# Fitting a nanobody to the loops of an earthworm lectin

A protein surface made mostly of loops poses an awkward chemical problem. Nonpolar side chains sit among charges and exposed backbone, and a binder must compensate for the water it strips from any polar group it covers. Here that surface belongs to the 29-kDa galactose-binding lectin of Lumbricus terrestris.

Target sequence: MKPKFFYIKSELNGKVLDIEGQNPAPGSKIITWDQKKGPTAVNQLWYTDQQGVIRSKLNDFAIDASHEQIETQPFDPNNPKRAWIVSGNTIAQLSDRDIVLDIIKSDKEAGAHICAWKQHGGPNQKFIIESE

Starting nanobody: QVQLVESGGGLVQAGASLRLSCAASGSIASIPIIYIGWYRQAPGKQRELVAAITVSNGKANYADSVKGRFTISRDRAKNMVYLQMNSLKPEDTAVYYCNFFYVDDDDDKRSWGQGTQVTVSS

Predicted structure:
Amino acid sequence: MKPKFFYIKSELNGKVLDIEGQNPAPGSKIITWDQKKGPTAVNQLWYTDQQGVIRSKLNDFAIDASHEQIETQPFDPNNPKRAWIVSGNTIAQLSDRDIVLDIIKSDKEAGAHICAWKQHGGPNQKFIIESE
Amino acid sequence: QVQLVESGGGLVQAGASLRLSCAASGSIASIPIIYIGWYRQAPGKQRELVAAITVSNGKANYADSVKGRFTISRDRAKNMVYLQMNSLKPEDTAVYYCNFFYVDDDDDKRSWGQGTQVTVSS
């Protein structure tokens, strides 16, 4: 069964979640970056698994918020910091929907850092799911 | 269709080195490869990426568990990919596979070889 792939686009700056450097290894940083099209966009494409958890098309890894800067890590069902879902116009932690992805300091530039933060409704916490 | 054949595994003691080889047959140049990697799978565990070369920038990347001990390299002329494994630990025991990753919306052309067994005794 083929998943549907999508971009996660920030309402703040119009950029998308990007695995820095197309790096498939664990611990690769997830930043905002200018949207790409075609085969080289694989590091900006995501899908949801059967539990609704967001995974990368690059390597099936999950978003991990164990550090201040989010990164990719293998999915671990026992680690709630690796289970993130689409929740309205936010990307929320599955186990605590009040914790969402947040562009640090509302940085509008490419390469902006992203963390997990308490939901406050600002545009730096709002994302659009855009089909590939 | 590209076929990948792994070799160089064996039974070694902790602290030893091994060099794994991956031979590719067929033309890789016609495939839009994103990265080429070495993976391992221990019994009862999921296959995991341990080292990869990203084609767009040529950079090698490693899982934390092998950083400083393993080195991935590529010989484009010979269609070979290597994994130099130093300071081996019992935790490195697994079947090792090489593969490449590419994206094709309508066709998955990846296939796994038989792999090569690495067994590290304490």
């Amino acid at each position: 069964m083929k998943p549907k792939f999508f971009y996660i686009k920030s309402e703040l700056n119009g950029k998308v979640l990007d695995i820095e450097g197309q790096n498939p290894a664990p611990g690769s940083k997830i930043i905002t970056w200018d949207q790409k099209k075609g085969p080289t966009a694989v590091n900006q494409l995501w899908y949801t698994d059967q539990q609704g958890v967001i995974r990368s098309k690059l390597n099936d890894f999950a978003i991990d918020a164990s550090h201040e800067q989010i990164e990719t890590q293998p999915f671990d069902p026992n680690n709630p910091k690796r289970a993130w879902i689409v929740s309205g116009n936010t990307i929320a932690q599955l186990s605590d929907r009040d914790i969402v992805l947040d562009i640090i300091k509302s940085d509008k530039e490419a390469g902006a850092h992203i963390c997990a933060w308490k939901q406050h409704g600002g545009p730096n916490q709002k994302f659009i799911i855009e089909s590939e | 269709q590209v076929q990948l054949v792994e070799s160089g595994g064996g039974l070694v003691q902790a602290g030893a080195s091994l060099r794994l080889s991956c031979a590719a047959s067929g033309s890789i140049a016609s495939i839009p490869i994103i990265y080429i990697g070495w993976y391992r799978q221990a019994p009862g565990k999921q296959r995991e990426l341990v080292a990869a070369i990203t084609v767009s920038n040529g950079k090698a990347n490693y899982a934390d568990s092998v950083k400083g001990r393993f080195t991935i390299s590529r010989d484009r002329a010979k269609n070979m990919v290597y994994l130099q494994m130093n300071s081996l630990k019992p935790e490195d025991t697994a079947v090792y596979y090489c593969n490449f990753f590419y994206v094709d919306d309508d066709d998955d052309k990846r296939s796994w070889g038989q792999g090569t067994q690495v067994t590290v005794s304490s």

All structures and outcomes here are computed, not measured, and real binding may differ. Residues are numbered sequentially along each chain, without an antibody numbering scheme. Each candidate is built on the template, the best design so far. Changes always refer to the nanobody, whose binding loops are CDR1, CDR2 and CDR3.

## Tyr35Asn and Val103Thr

Applied to the starting nanobody, Tyr35Asn in CDR1 and Val103Thr in CDR3 are predicted to harm binding. Both trade nonpolar surface for polar groups. Neither design can be placed reliably on the lectin, so contacts cannot explain the result.

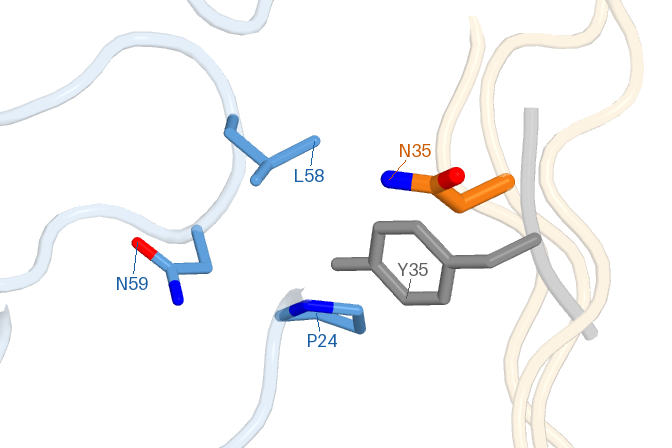
Tyr35Asn near target Pro24, Leu58 and Asn59, with the old side chain gray, the new one orange and target residues blue. The close-ups each come from a single predicted structure, whose polar contacts are dashed; the description keeps to bonds found in a majority of the models.

## Ile36Val, Asn57Asp and Val103Ile

With Ile36Val, Asn57Asp and Val103Ile included, the candidate is expected to underperform the template. CDR1 loses a carbon, CDR2 gains a negative charge and CDR3 gains a carbon, but no dependable pose emerges to show which matters.

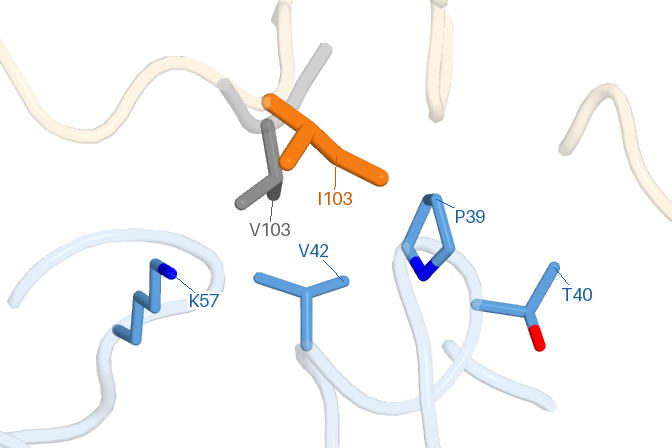
Val103Ile beside target Pro39, Thr40, Val42 and Lys57.

## Tyr35Trp, Phe101Met and Asp105Pro

What Tyr35Trp, Phe101Met and Asp105Pro do to predicted binding is weaken it. The CDR1 ring grows, while CDR3 exchanges a ring for a flexible chain and an acid for rigid proline. The pose remains uncertain.

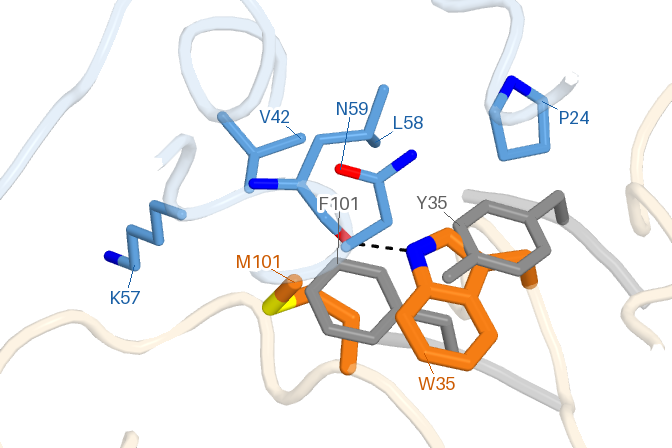
Tyr35Trp and Phe101Met near target Pro24, Val42 and Leu58.

## Asn57Lys, Phe101Trp and Asp106Glu

On this template, Asn57Lys, Phe101Trp and Asp106Glu are predicted to be detrimental. A positive charge in CDR2 and two larger side chains in CDR3 leave the nanobody without a settled position.

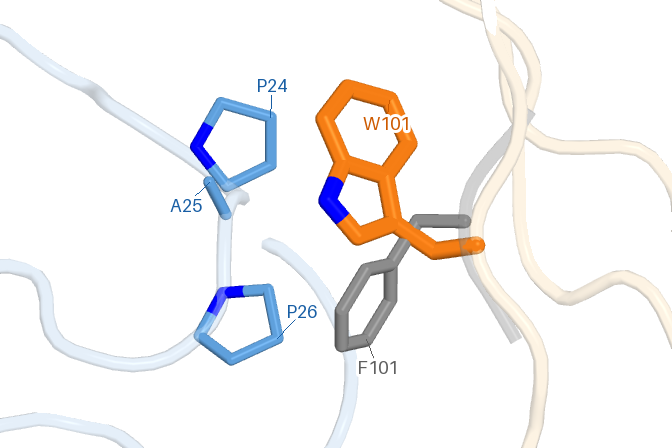
Phe101Trp near target Pro24, Ala25 and Pro26, with the old binder laid onto the new pose.

## Tyr35Trp and Asp106Thr

As long as it carries Tyr35Trp and Asp106Thr, the nanobody is expected to trail the template. The larger CDR1 ring now accompanies the loss of a CDR3 acid, again with no trustworthy contacts to interpret.

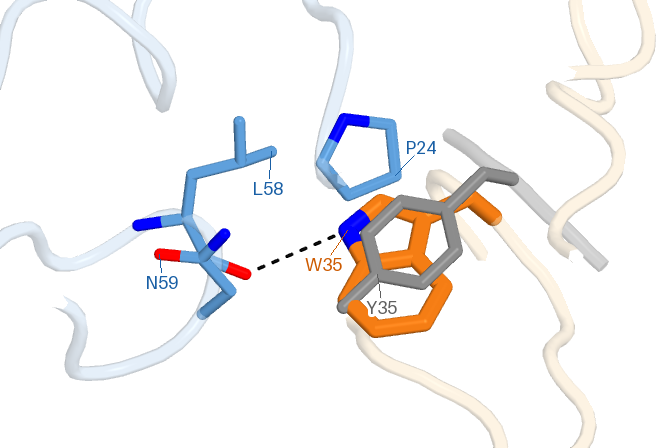
Tyr35Trp beside target Pro24, Leu58 and Asn59.

## Ile34Leu, Thr54Ile and Phe101Ser

The computed effect of Ile34Leu, Thr54Ile and Phe101Ser is weaker binding. They move a side-chain branch in CDR1, make CDR2 greasier and remove a CDR3 ring. How this candidate meets the lectin is unclear.

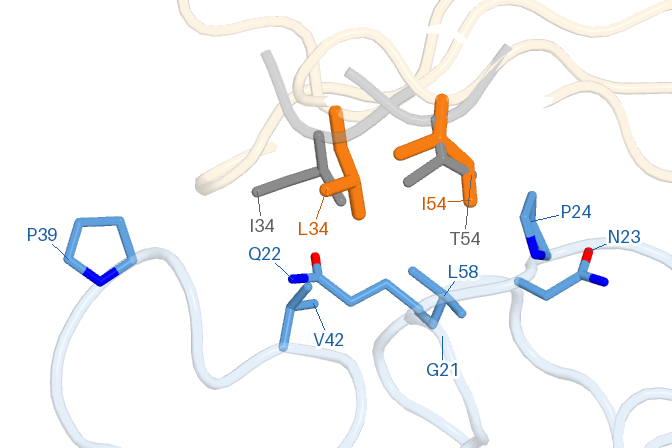
Ile34Leu and Thr54Ile near target Gln22, Pro24, Val42 and Leu58.

## Ser56His, Phe101Gln and Asp105Asn

Applied together, Ser56His, Phe101Gln and Asp105Asn are predicted to impair binding. CDR2 gains an imidazole and CDR3 two amides. All can form hydrogen bonds, yet no reliable pose results.

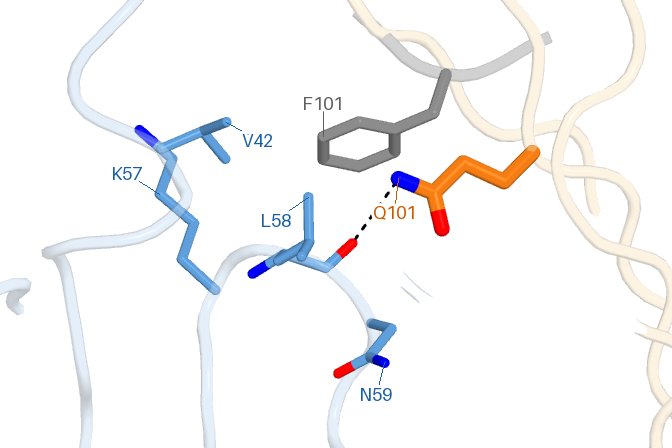
Phe101Gln beside target Val42, Lys57, Leu58 and Asn59.

## Tyr35Gln, Ser56Arg and Asp107Asn

With Tyr35Gln, Ser56Arg and Asp107Asn in place, modelled binding falls below the template's. CDR1 loses a ring and the other loops become more positive. The pose is still unresolved, and the starting design remains the template.

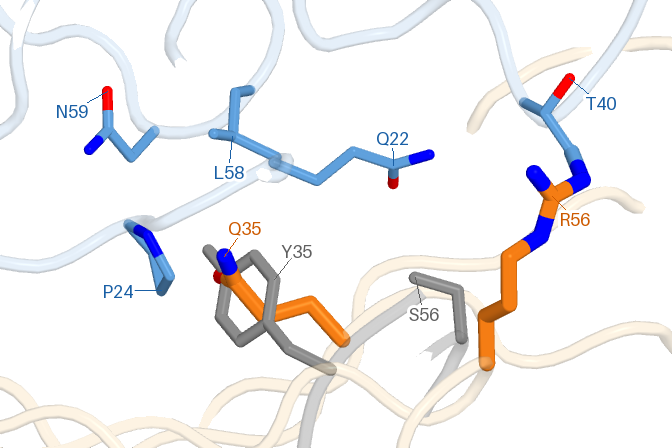
Tyr35Gln and Ser56Arg near target Gln22, Pro24 and Leu58.

## Ile36Val, Ala52Val and Asp108Tyr

What Ile36Val, Ala52Val and Asp108Tyr do to predicted binding is strengthen it greatly. A well-defined pose now appears. In CDR3, Tyr108 lies against target Val42, Leu45 and Lys57 and hydrogen-bonds to the backbone of target Pro39. In CDR2, Val52 rests on target Pro24, while Val36 in CDR1 makes no consistent contact.

Tyrosine and valine plausibly cover these nonpolar surfaces better than aspartate and alanine, although no change is tested alone. All three enter the template.

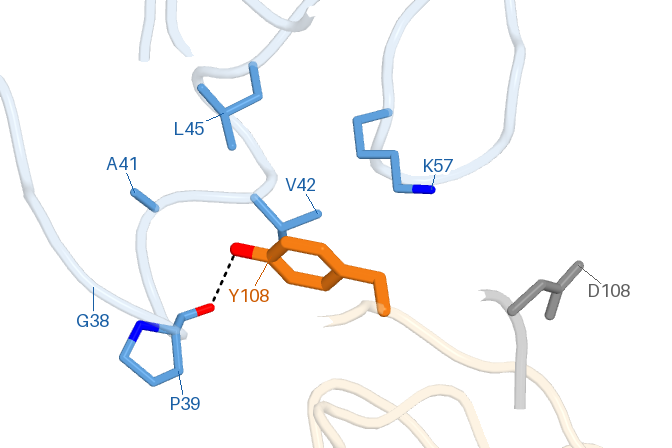
Asp108Tyr near target Pro39, Val42, Leu45 and Lys57, with the old binder laid onto the new pose.

## Phe101Ala and Val103Ile

Applied to the new template, Phe101Ala and Val103Ile are predicted to be highly beneficial. Within CDR3, Ala101 gives up the ring's contacts with target Val42 and Leu58, while Ile103 keeps valine's contact with target Pro39 and adds Thr40.

Binder Tyr108 now touches target Leu58 and hydrogen-bonds to its backbone, and binder Asn61 reaches target Ala25, though binder Pro32, Ile34 and Leu49 lose contacts. Removing the ring may let CDR3 settle differently. Both changes are kept. Val103Ile also appears in an earlier losing candidate, so a group's outcome is no verdict on each member.

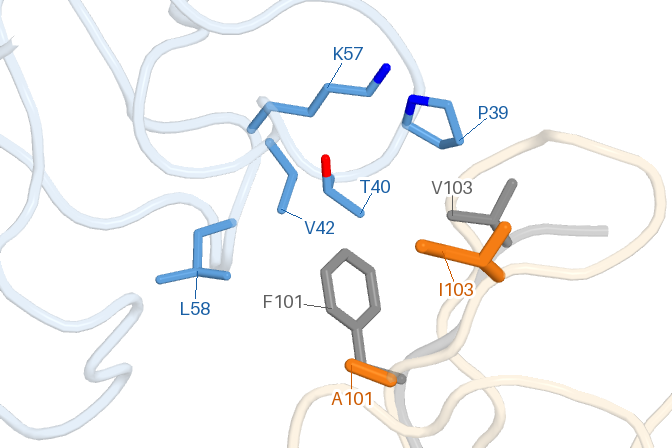
Val103Ile and Phe101Ala near target Pro39, Thr40, Val42 and Leu58.

## Val52Trp and Thr54Asn

As long as Val52Trp and Thr54Asn are included, the candidate is expected to fall far behind the template. In CDR2, Trp52 extends valine's coverage of target Pro24 to Ala25. Asn54 hydrogen-bonds to the backbone of target Gly21, which threonine only grazes.

Elsewhere, binder Leu49 regains target Pro24, but Tyr35 stops packing against target Leu58 and Asn61 leaves target Ala25. The bulky indole may disturb its neighbours, costing more than the new contacts return.

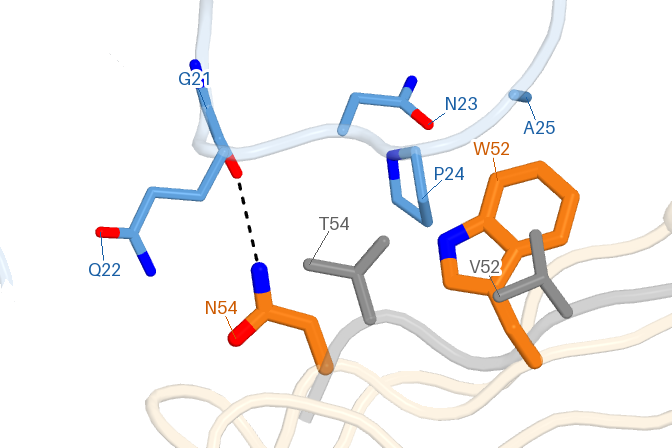
Val52Trp and Thr54Asn along target Gly21 to Ala25.

## Ser56Thr, Ile103Met and Tyr108Gln

The modelled effect of Ser56Thr, Ile103Met and Tyr108Gln is much weaker binding. Thr56 gains packing and a hydrogen bond with target Gln22, but Met103 loses isoleucine's close fit against target Pro39 and Thr40. Gln108 keeps the bond to the target Leu58 backbone while losing Val42 and Lys57, and binder Tyr35 loses its own bond to that backbone. Glutamine seems to replace tyrosine's polar role without supplying its broad surface.

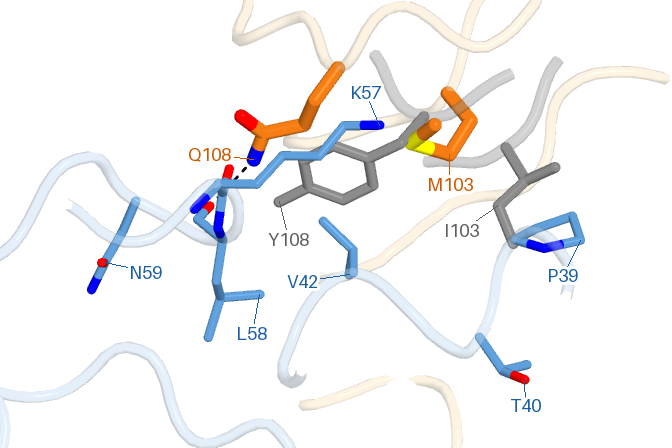
Tyr108Gln and Ile103Met near target Pro39, Thr40, Val42, Lys57 and Leu58.

## Thr54Ala, Asp106Pro and Asp107Ser

On this template, Thr54Ala, Asp106Pro and Asp107Ser are predicted to be strongly detrimental, and the pose becomes uncertain again. Binder Thr54 and Asp106 only brush the lectin in the template, whereas Asp107 forms a salt bridge with target Lys2. Proline may distort CDR3, or the lost charge pair may matter, but these causes cannot be separated.

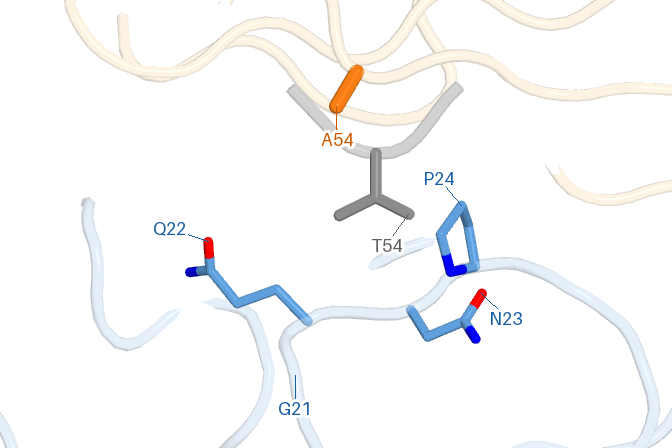
Thr54Ala along target Gly21 to Pro24, with the variant laid onto the earlier design's pose.

## Tyr35Asn, Val52Gly and Ser56Tyr

Carrying Tyr35Asn, Val52Gly and Ser56Tyr, the nanobody is expected to underperform the template by a wide margin. Asn35 still meets target Pro24 but loses tyrosine's packing and backbone bond at target Leu58. Gly52 has no side chain to cover Pro24, Tyr56 merely skims target Gln22, and binder Ile103 slips off target Thr40. Reduced nonpolar coverage is a likely cause.

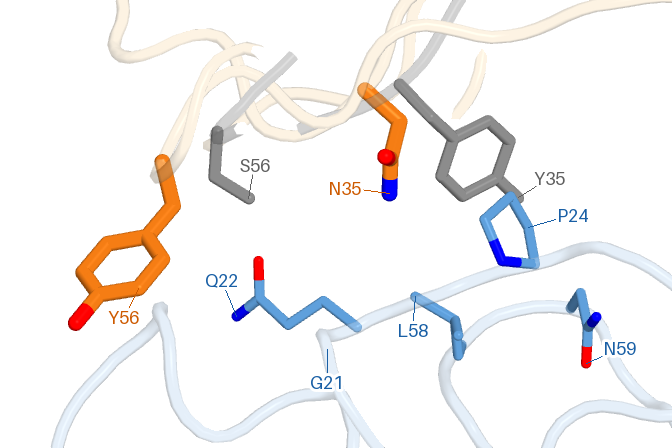
Tyr35Asn and Ser56Tyr near target Gln22, Pro24 and Leu58.

## Pro32Glu, Ile33Leu and Ser56His

What Pro32Glu, Ile33Leu and Ser56His do to computed binding is strengthen it. Where serine hardly reaches target Gly21, His56 hydrogen-bonds to its backbone and leans on target Gln22, which binder Thr54 now also packs against. In CDR1, Glu32 gains only a glancing contact with target Thr40, and position 33 still has no steady partner.

The contacts point to histidine without isolating it. The salt bridge from binder Asp107 to target Lys2 disappears, suggesting it is dispensable. All three changes join the template.

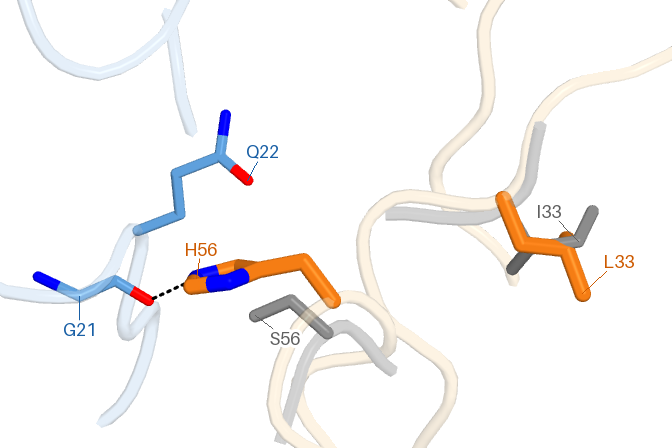
Ser56His and Ile33Leu, with target Gly21 and Gln22.

## Ile34Trp, Asp106Tyr and Tyr108Ile

Applied to this template, Ile34Trp, Asp106Tyr and Tyr108Ile are predicted to damage binding severely, leaving no reliable pose. Large rings replace two residues that touch the lectin only lightly. Isoleucine lacks both the ring and the hydroxyl of Tyr108, which engages target Val42, Lys57 and Leu58. Crowding or the loss of that anchor could be responsible.

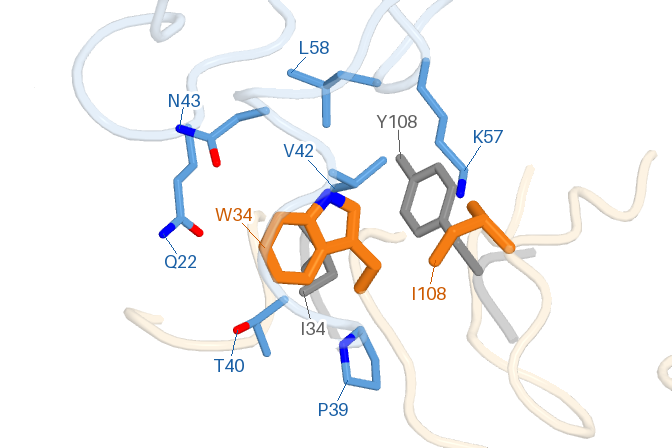
Tyr108Ile and Ile34Trp near target Gln22, Val42, Lys57 and Leu58.

## Tyr35Trp, Asn57Lys and Tyr108Trp

With Tyr35Trp, Asn57Lys and Tyr108Trp included, the candidate is expected to bind far more weakly than the template. Trp35 keeps target Pro24 but trades Leu58 for Asn59, while Trp108 retains tyrosine's packing partners. Neither hydrogen-bonds to the target Leu58 backbone, which suggests that aromatic bulk alone is insufficient. The binder's new Lys57 also loses asparagine's faint contact with target Gly21, and Ile103 loses target Thr40.

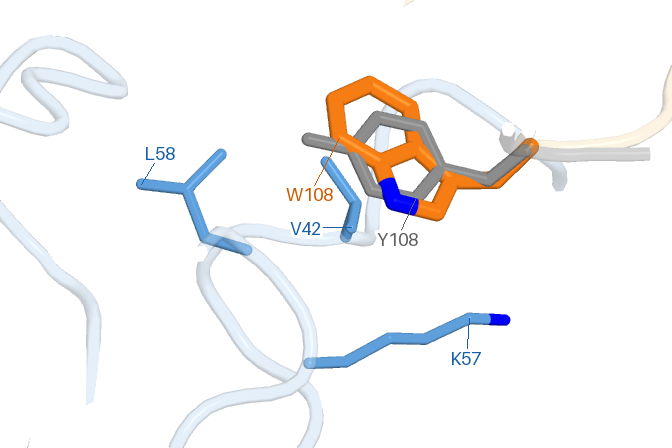
Tyr108Trp beside target Val42, Lys57 and Leu58.

## The resulting nanobody

The best design carries Pro32Glu, Ile33Leu, Ile36Val, Ala52Val, Ser56His, Phe101Ala, Val103Ile and Asp108Tyr. It has a confidently modelled interface and is predicted to bind far better than the start.

Final sequence: QVQLVESGGGLVQAGASLRLSCAASGSIASIELIYVGWYRQAPGKQRELVAVITVHNGKANYADSVKGRFTISRDRAKNMVYLQMNSLKPEDTAVYYCNFAYIDDDDYKRSWGQGTQVTVSS

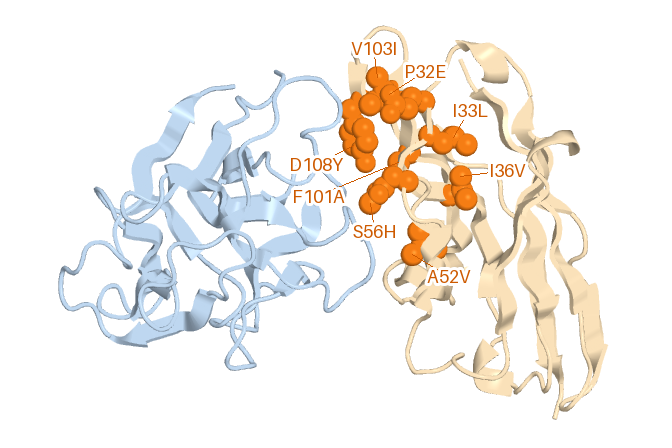
The final complex, with the target pale blue, the binder pale orange and side chains that differ from the start as orange spheres.

## What this lectin wants from a binder

The predictions favor side chains that both pack and hydrogen-bond to exposed target backbone. Binder Tyr35 and Tyr108 do this at target Leu58, and His56 does it across target Gly21 and Gln22.

Around them, the models prefer modest branched side chains: binder Val52 on target Pro24, Ile103 on target Pro39 and Thr40, and Thr54 on target Gln22. A small residue at binder position 101 suits this pose. Three unchanged binder residues complete the interface: framework Leu49 on target Ala25 and Pro26, Asn61 on target Ala25, and Arg110, which lies against target Asn59 and forms a salt bridge with target Asp60.

The predictions disfavor candidates that replace either tyrosine, put glycine or tryptophan at position 52, or introduce proline into the acidic stretch of CDR3. Because every candidate combines changes, each of these preferences remains an inference.